User: Which surface of the target does the binder cover?

Model: It lies mainly along the long N-terminal helix of a DUF3847 domain-containing protein from Lachnospiraceae, where charged side chains flank a strip of nonpolar ones. All structures and changes in binding here are computed, with a model rating each variant's predicted interface, and none is measured.

User: The target sequence is: MEENEKLHKIRVELEKAKQEKQQAERQIVRAENRMKYRENLSRKARTHRLIVLGAVMEQYFPELKELSEVQLGQMMEHLDINALHEAFYMALANSKQEDC

The starting binder, a 73-residue minibinder, is: PSMSEEETEKAIEILKKMMETMKKKIKEEIEYLKKKGKDPYKSKKLLMYQFTYMFLLDLYISFLEIKEEQEEQ

A model of the two together, with the target as the first chain:
Amino acid sequence: MEENEKLHKIRVELEKAKQEKQQAERQIVRAENRMKYRENLSRKARTHRLIVLGAVMEQYFPELKELSEVQLGQMMEHLDINALHEAFYMALANSKQEDC
Amino acid sequence: PSMSEEETEKAIEILKKMMETMKKKIKEEIEYLKKKGKDPYKSKKLLMYQFTYMFLLDLYISFLEIKEEQEEQ
């Protein structure tokens, strides 16, 4: 009974997260359409940042090799390395009581 | 399973906090851009925040799927 309830809560959270992902994808596509029309010169810089991001993330989270890499590629295309690095370190710091 | 239940739970907690932080940064950046009269959809900084958030969501979903498998066993 308690484990069935845990499983139900996990599945509800999965559906919520999948819907949030769809919403985020729509926002990204909208921004890409506006930026793509105005500037395409940043594609090579994006490719370089994707390579560095992948290496950094797998160094800190080896488990990522077992997860979907498709979303990593899309995210790296537009990601500022410093922003992602900061986000991961903030999450690790929060696990160690950042709010204290 | 390649991950323990404790490792999976810790990863999920970390990702939730990172996602909330990025949601806050996105909201604050949108408000800043609107005050400056700028189009949020043309901001590279905001796009990178949104991409970081979607990436965290994808990881979060993956870890939730791992947790689901652990609970089914």
């Amino acid at each position: 009974m308690e484990e069935n309830e845990k499983l139900h809560k996990i599945r509800v959270e999965l559906e919520k997260a999948k819907q949030e992902k769809q919403q985020a994808e729509r926002q990204i596509v909208r921004a890409e359409n506006r930026m793509k029309y105005r500037e395409n010169l940043s594609r090579k810089a994006r490719t370089h940042r994707l390579i560095v991001l992948g290496a950094v993330m797998e160094q800190y989270f080896p488990e990522l090799k077992e997860l979907s890499e498709v979303q990593l590629g899309q995210m790296m295309e537009h990601l500022d390395i410093n922003a992602l690095h900061e986000a991961f370190y903030m999450a690790l710091a929060n696990s160690k009581q950042e709010d204290c | 399973p390649s991950m323990s239940e404790e490792e999976t739970e810790k990863a999920i907690e970390i990702l939730k906090k990172m996602m909330e932080t990025m949601k806050k940064k996105i909201k604050e950046e949108i408000e800043y851009l609107k005050k400056k009269g700028k189009d949020p959809y043309k901001s590279k900084k905001l796009l990178m925040y949104q991409f970081t958030y979607m990436f965290l969501l994808d990881l979060y979903i993956s870890f939730l799927e791992i947790k689901e498998e652990q609970e089914e066993q």

Swaps are in the binder, and the residues they touch are the target's. Each round builds on the incumbent, the best design so far. What does L56F/L64F/E65R/E71D do? Leu56 has no steady partner, Leu64 touches Glu13 and Leu14, Glu65 touches Leu14, and Glu71 meets Ile10 near Glu3.

Model: It scores below the starting design, which stays the incumbent. No reliable pose emerges, so the cause is unclear, though both residues against Leu14 change.

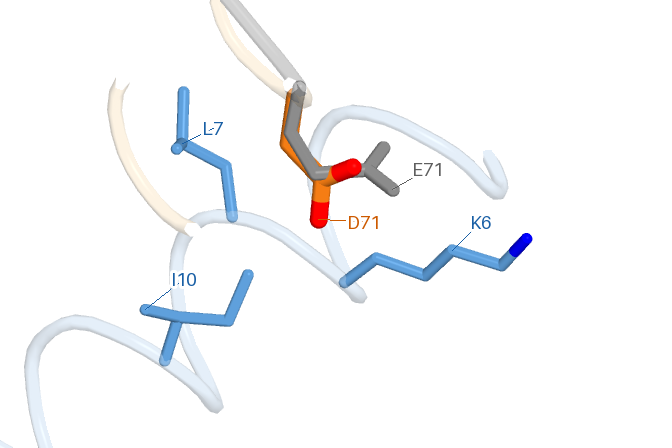
E71D, overlaid on the earlier pose, near target Lys6, Leu7 and Ile10, with the old side chain gray, the new one orange and target residues blue. The close-ups each come from a single predicted structure, whose polar contacts are dashed; the description keeps to bonds found in a majority of the models.

User: And Y41F/E72N? Loop residue Tyr41 hydrogen-bonds to Gln27 and Arg30 and rests on Arg30, Ala31 and Arg34. Glu72 touches Leu7 and forms a salt bridge with Arg11.

Model: Predicted affinity decreases. In a shifted pose, Phe41 keeps the packing but lacks the hydroxyl for those hydrogen bonds, and neutral Asn72 loses the salt bridge. Either loss could be responsible.

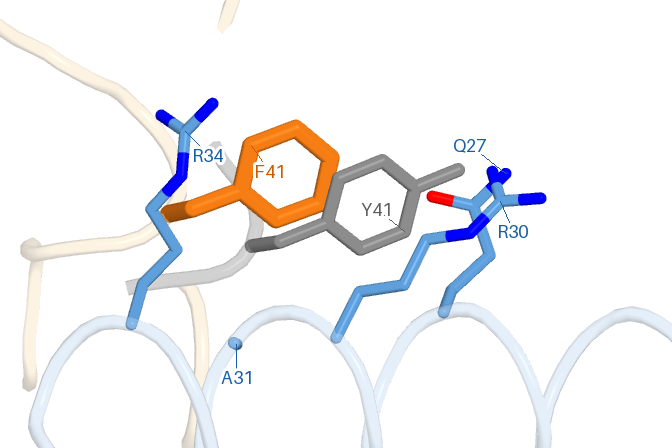
Y41F beside target Gln27, Arg30, Ala31 and Arg34.

User: What about F51T/L57K/D58E? Phe51 sits on Ile28, Leu57 covers Ala17, Glu20 and Lys21, and Asp58 pairs with Lys21.

Model: This is expected to hurt. Lys57 gains a salt bridge to Glu20 and Glu58 keeps the one to Lys21, but the binder moves, Thr51 hardly reaches Ile28, and binder Tyr53 loses its hydrogen bond to Glu20. Those losses may outweigh the added charge pair.

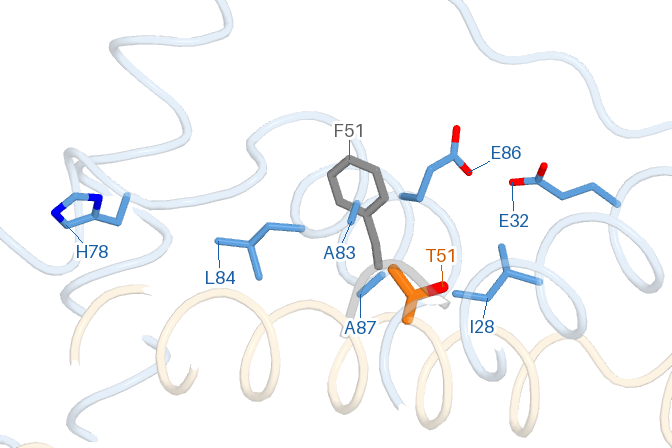
F51T with target Ile28 and Glu32.

User: F51E/L56V also replaces the ring on Ile28, along with the leucine that has no steady contact. How does it fare?

Model: It scores about level with the incumbent, which stays. In an altered pose, Glu51 still touches Ile28 and pairs with Arg49, but lies near the like-charged Glu32. Val56 finds no partner. Attraction and repulsion may cancel, and the ring seems dispensable.

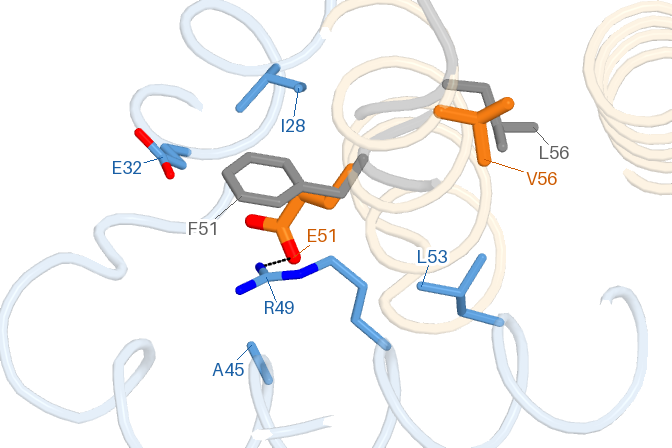
F51E/L56V, with the old binder overlaid on the new pose, near target Ile28, Glu32 and Arg49.

User: What of K42Q/F51M? Lys42 sits near the equally positive Arg38, and Phe51 is on Ile28.

Model: Predicted affinity is essentially unchanged, so neither swap is kept. The pose shifts, with Gln42 touching Met35 and hydrogen-bonding to the backbone of Arg34. Met51 holds on to Ile28, suggesting that a flexible chain can stand in for the ring.

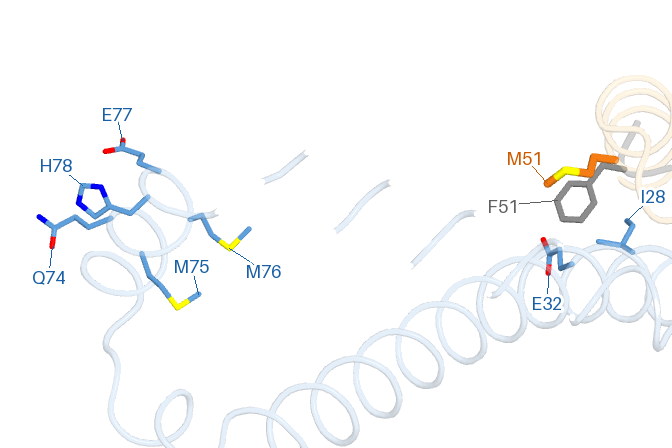
F51M next to target Ile28 and Glu32.

User: Next is K17R/S43A/I61K/E72Q. Lys17 has no steady contact, Ser43 grazes Met35, Ile61 nestles against Ala17, Lys18 and Lys21, and Glu72 meets Leu7 and Arg11.

Model: It scores far below the incumbent, and the model cannot place it reliably. A lysine between two target lysines plausibly brings repulsion, and Gln72 lacks the charge to pair with Arg11, but neither effect is isolated.

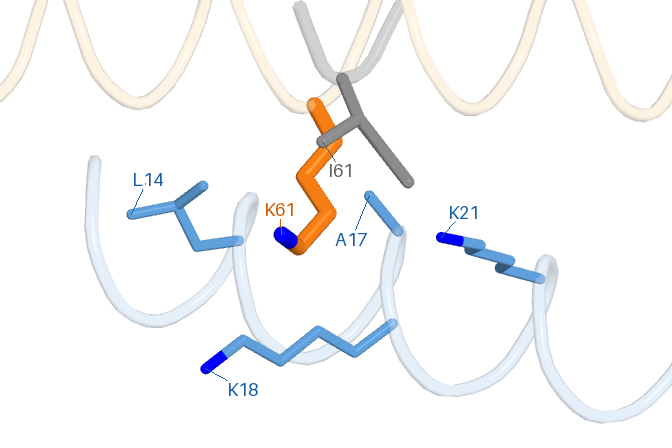
I61K among target Leu14, Ala17, Lys18 and Lys21.

User: How about K23N/Y41K/E68P? Lys23 brushes Glu20, Tyr41 bonds to Gln27 and Arg30, and Glu68 touches Ile10 and pairs with Arg11.

Model: The set is computed to be strongly unfavorable, with no dependable pose. Lys41 would bring positive charge toward two arginines, while proline could disrupt the binder's second helix as well as removing a salt bridge.

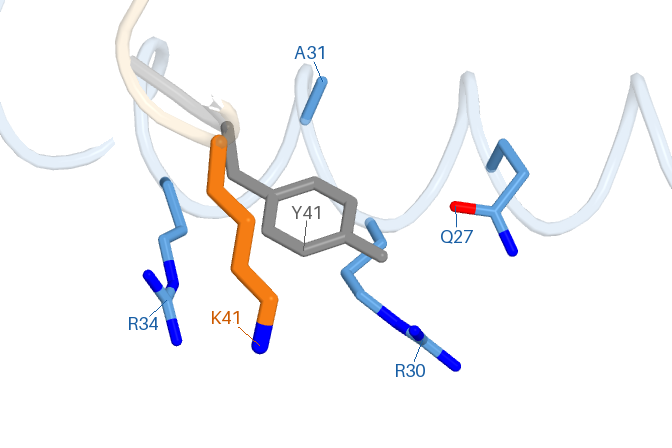
Y41K, overlaid on the earlier pose, by target Gln27, Arg30, Ala31 and Arg34.

User: And L47D/Q50H? Leu47 lies against Ile28 and Met35, while Gln50 only skims Gln27 and Ile28.

Model: The pair is expected to hurt, and its placement is uncertain. A short, charged aspartate is probably a poor match for that greasy patch, although His50 may contribute.

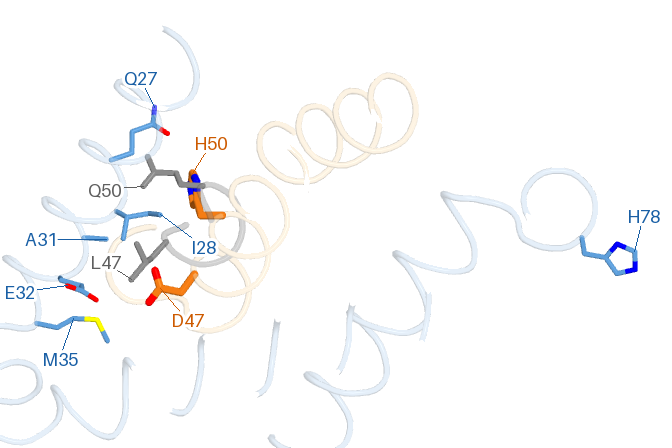
L47D/Q50H near target Gln27, Ile28, Ala31 and Met35.

User: What happens with Y53K/I61W? Tyr53 hydrogen-bonds to Glu20, and Ile61 occupies the space by Ala17, Lys18 and Lys21.

Model: Predicted affinity decreases sharply, and no trustworthy pose remains. Tryptophan may be too bulky where the compact isoleucine fits, and the tyrosine's hydrogen bond is given up too.

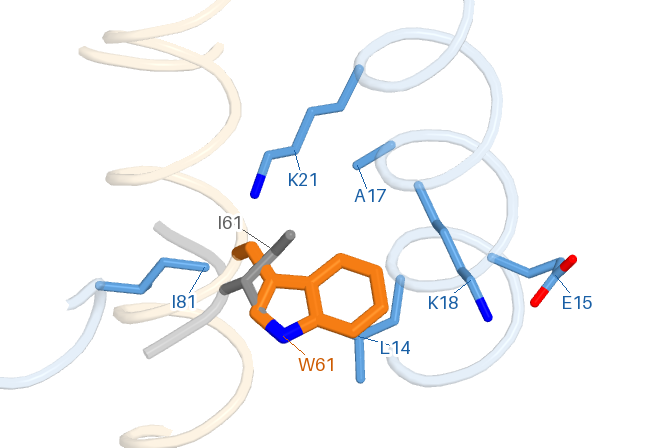
I61W amid target Leu14, Ala17, Lys18 and Lys21.

User: Y41H/L64K replaces the tyrosine at Gln27 and Arg30, plus the leucine on Glu13 and Leu14. What is the result?

Model: This is expected to hurt badly. With the pose unresolved, I can only infer that histidine falls short of tyrosine's reach, or that lysine suits Leu14 less well than leucine does.

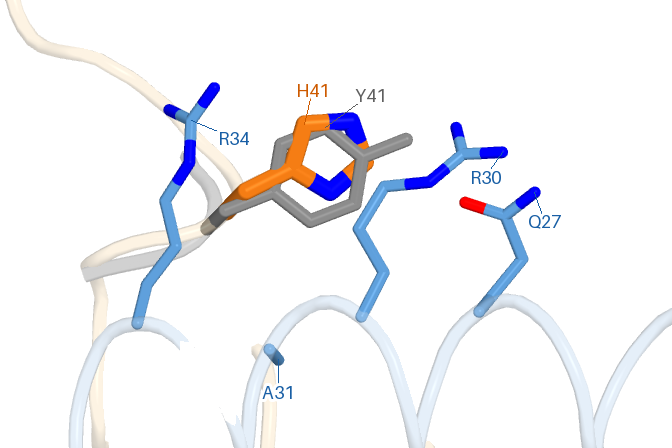
Y41H, overlaid on the earlier pose, facing target Gln27, Arg30, Ala31 and Arg34.

User: What about K42E/D58S? Lys42 is close to Arg38, and Asp58 has its salt bridge to Lys21.

Model: It scores below the incumbent. The binder shifts, Glu42 makes only glancing contact with Arg34, Met35 and Arg38, and Ser58 offers Lys21 just a hydrogen bond. One charge pair is lost and none gained, which may explain the drop.

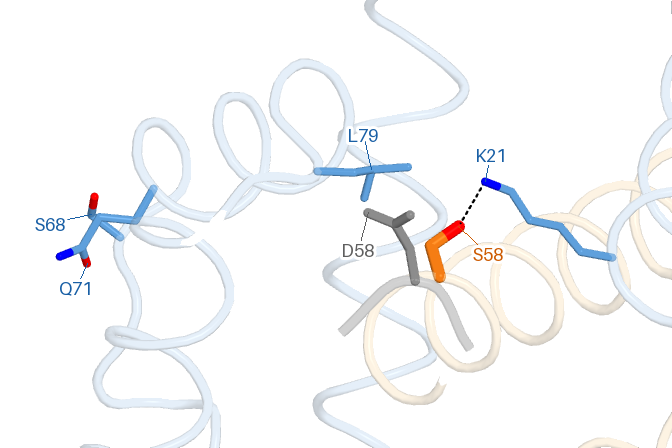
D58S beside target Lys21.

User: And F51Y/L57E/I61R/L64K? These residues cover Ile28 and the stretch from Glu13 to Lys21.

Model: The combination is computed to be highly unfavorable, and yields no credible pose. Three nonpolar side chains along one helical face become charged, probably spoiling the packing on Leu14 and Ala17.

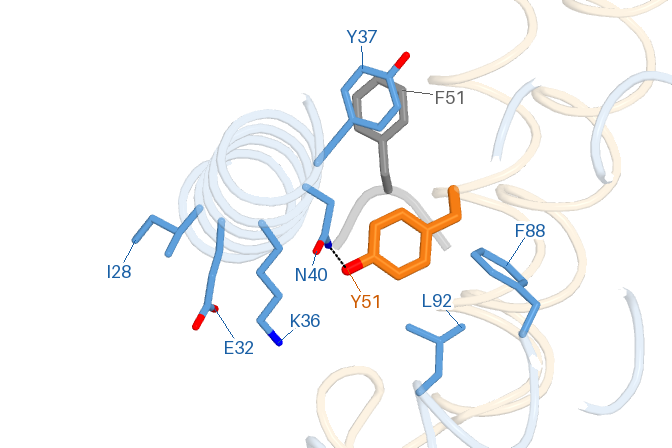
F51Y near target Ile28 and Glu32.

User: What does F55Y/E71D/E72D do? Phe55 touches Leu84, Glu71 touches Ile10, and Glu72 meets Leu7 and Arg11.

Model: Predicted affinity decreases. The pose moves, Tyr55 has no steady partner, and Asp71 barely reaches the target. Asp72 keeps the Arg11 salt bridge but leaves Leu7, so glutamate's extra length may matter for packing.

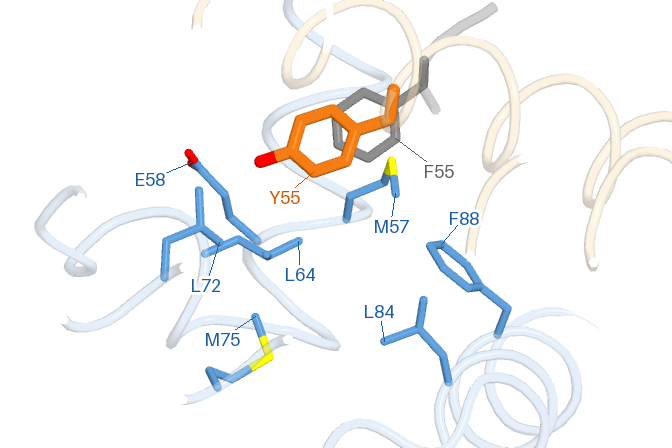
F55Y with target Met75, Leu84 and Phe88.

User: How does Y49L/M54K/I66L fare? Tyr49 and Ile66 have no steady contacts, and Met54 rests on Glu25 and Ile28.

Model: It scores above the starting design and becomes the incumbent. Lys54 keeps that packing and adds a salt bridge to Glu25, as suits a long chain with a charged tip. In the shifted pose, Leu49 meets target Tyr60, Leu66 meets His85, and the binder's first helix reaches Tyr89 and Lys96, so the credit cannot be assigned to one swap.

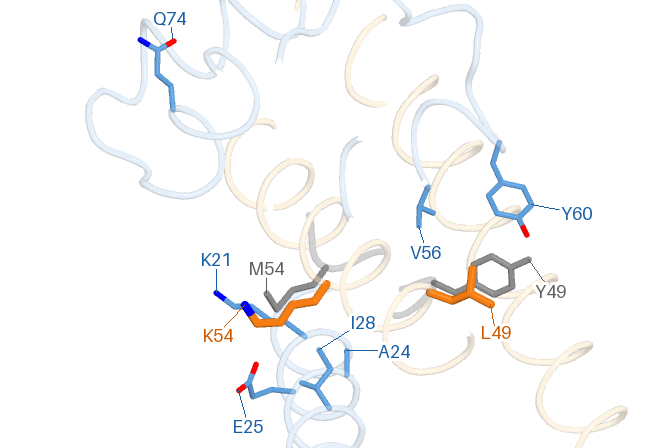
M54K/Y49L with target Glu25, Ile28 and Tyr60.

User: Then M22E/K42E/K44M/K67N? In this incumbent, Met22 touches Val56 and Phe61, Lys42 touches Arg34 and Met35, Lys44 grazes Met35, and Lys67 lies on Ile10.

Model: The set is expected to help, and all four swaps carry forward. Glu42 now pairs with Arg38, Met44 settles on Met35, Asn67 stays on Ile10, and Glu22 has no steady contact. The binder's first helix leaves Tyr89 and Lys96, and its Glu5 and Glu9 pair with target Lys6. Better matching of charged and nonpolar groups is a likely reason. K42E formed no salt bridge alongside D58S, so its value seems to depend on context.

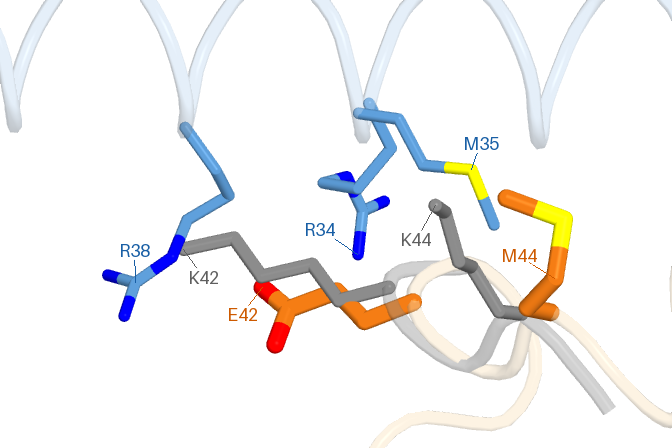
K42E/K44M against target Arg34, Met35 and Arg38.

User: What about Q50W/F51R? Both old residues now touch Ile28.

Model: Predicted affinity increases, making this the incumbent. Trp50 spreads across Ala24, Gln27 and Ile28, while Arg51 keeps the Ile28 contact and forms a salt bridge with Glu32. Broader packing and a complementary charge may both contribute.

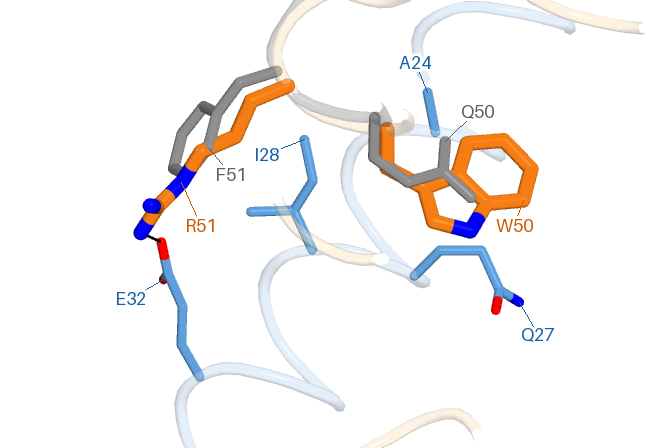
Q50W/F51R by target Ala24, Gln27, Ile28 and Glu32.

User: And E42Y/S43I? Glu42 touches Arg34 and pairs with Arg38, while Ser43 skims Met35.

Model: This is computed to be unfavorable, so the incumbent stands. Ile43 gains contact with Arg34, Met35 and Arg38, but Tyr42 has no steady partner. Binder Asp39 also loses its salt bridge to Arg34, and binder Tyr41 its hydrogen bond to Gln27. The new packing apparently cannot repay the loop's lost polar contacts.

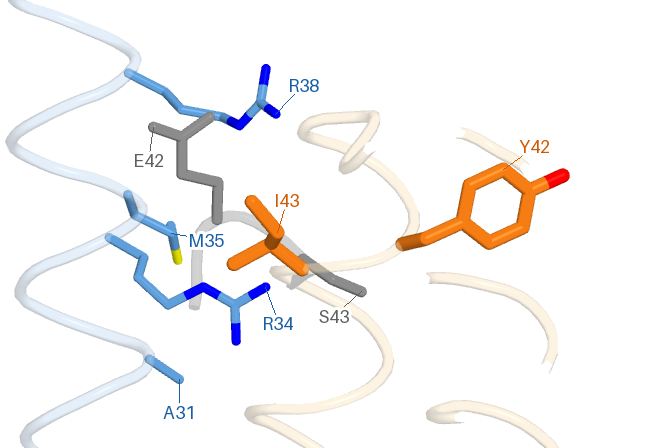
E42Y/S43I, with the old binder overlaid on the new pose, near target Arg34, Met35 and Arg38.

User: Which design is best overall?

Model: The one combining Y49L/M54K/I66L, M22E/K42E/K44M/K67N and Q50W/F51R. It scores far above the start, with a confidently predicted interface, although the contacts first made by Leu49 and Leu66 and the Lys54 salt bridge do not persist.

Its sequence is: PSMSEEETEKAIEILKKMMETEKKKIKEEIEYLKKKGKDPYESMKLLMLWRTYKFLLDLYISFLELNEEQEEQ

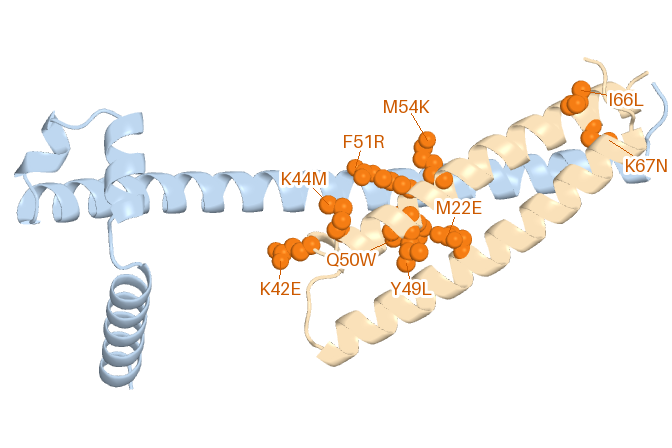
The whole final complex, with the target pale blue, the binder pale orange and side chains that differ from the start as orange spheres.

User: So what does this target want from a binder?

Model: The predictions favor a helix that covers the nonpolar strip. Binder Leu57, Ile61 and Leu64 supply medium-sized aliphatic chains over target Leu14 and Ala17, while binder Met44, Leu47 and Trp50 cover the region of target Ile28 and Met35. Long, positively tipped chains at binder positions 51 and 54 can lie on Ile28 beside the target's glutamates.

Along the edges, they favor opposite charges: binder Asp39 and Glu42 for target Arg34 and Arg38, Asp58 for target Lys21, and glutamates at 68, 71 and 72 for target Arg11 and Lys6. Binder Tyr41 offers both a ring and a hydroxyl to target Gln27 and Arg30, and binder Tyr53 and Tyr60 hydrogen-bond to target Glu20 and Glu13.

The predictions argue against charge at binder positions 47, 57, 61 and 64, large rings at 61 and 64, replacing Tyr41, proline in the contact helix, and shortening or neutralizing the acids at 71 and 72. Since swaps always come in groups, each of these preferences is an inference.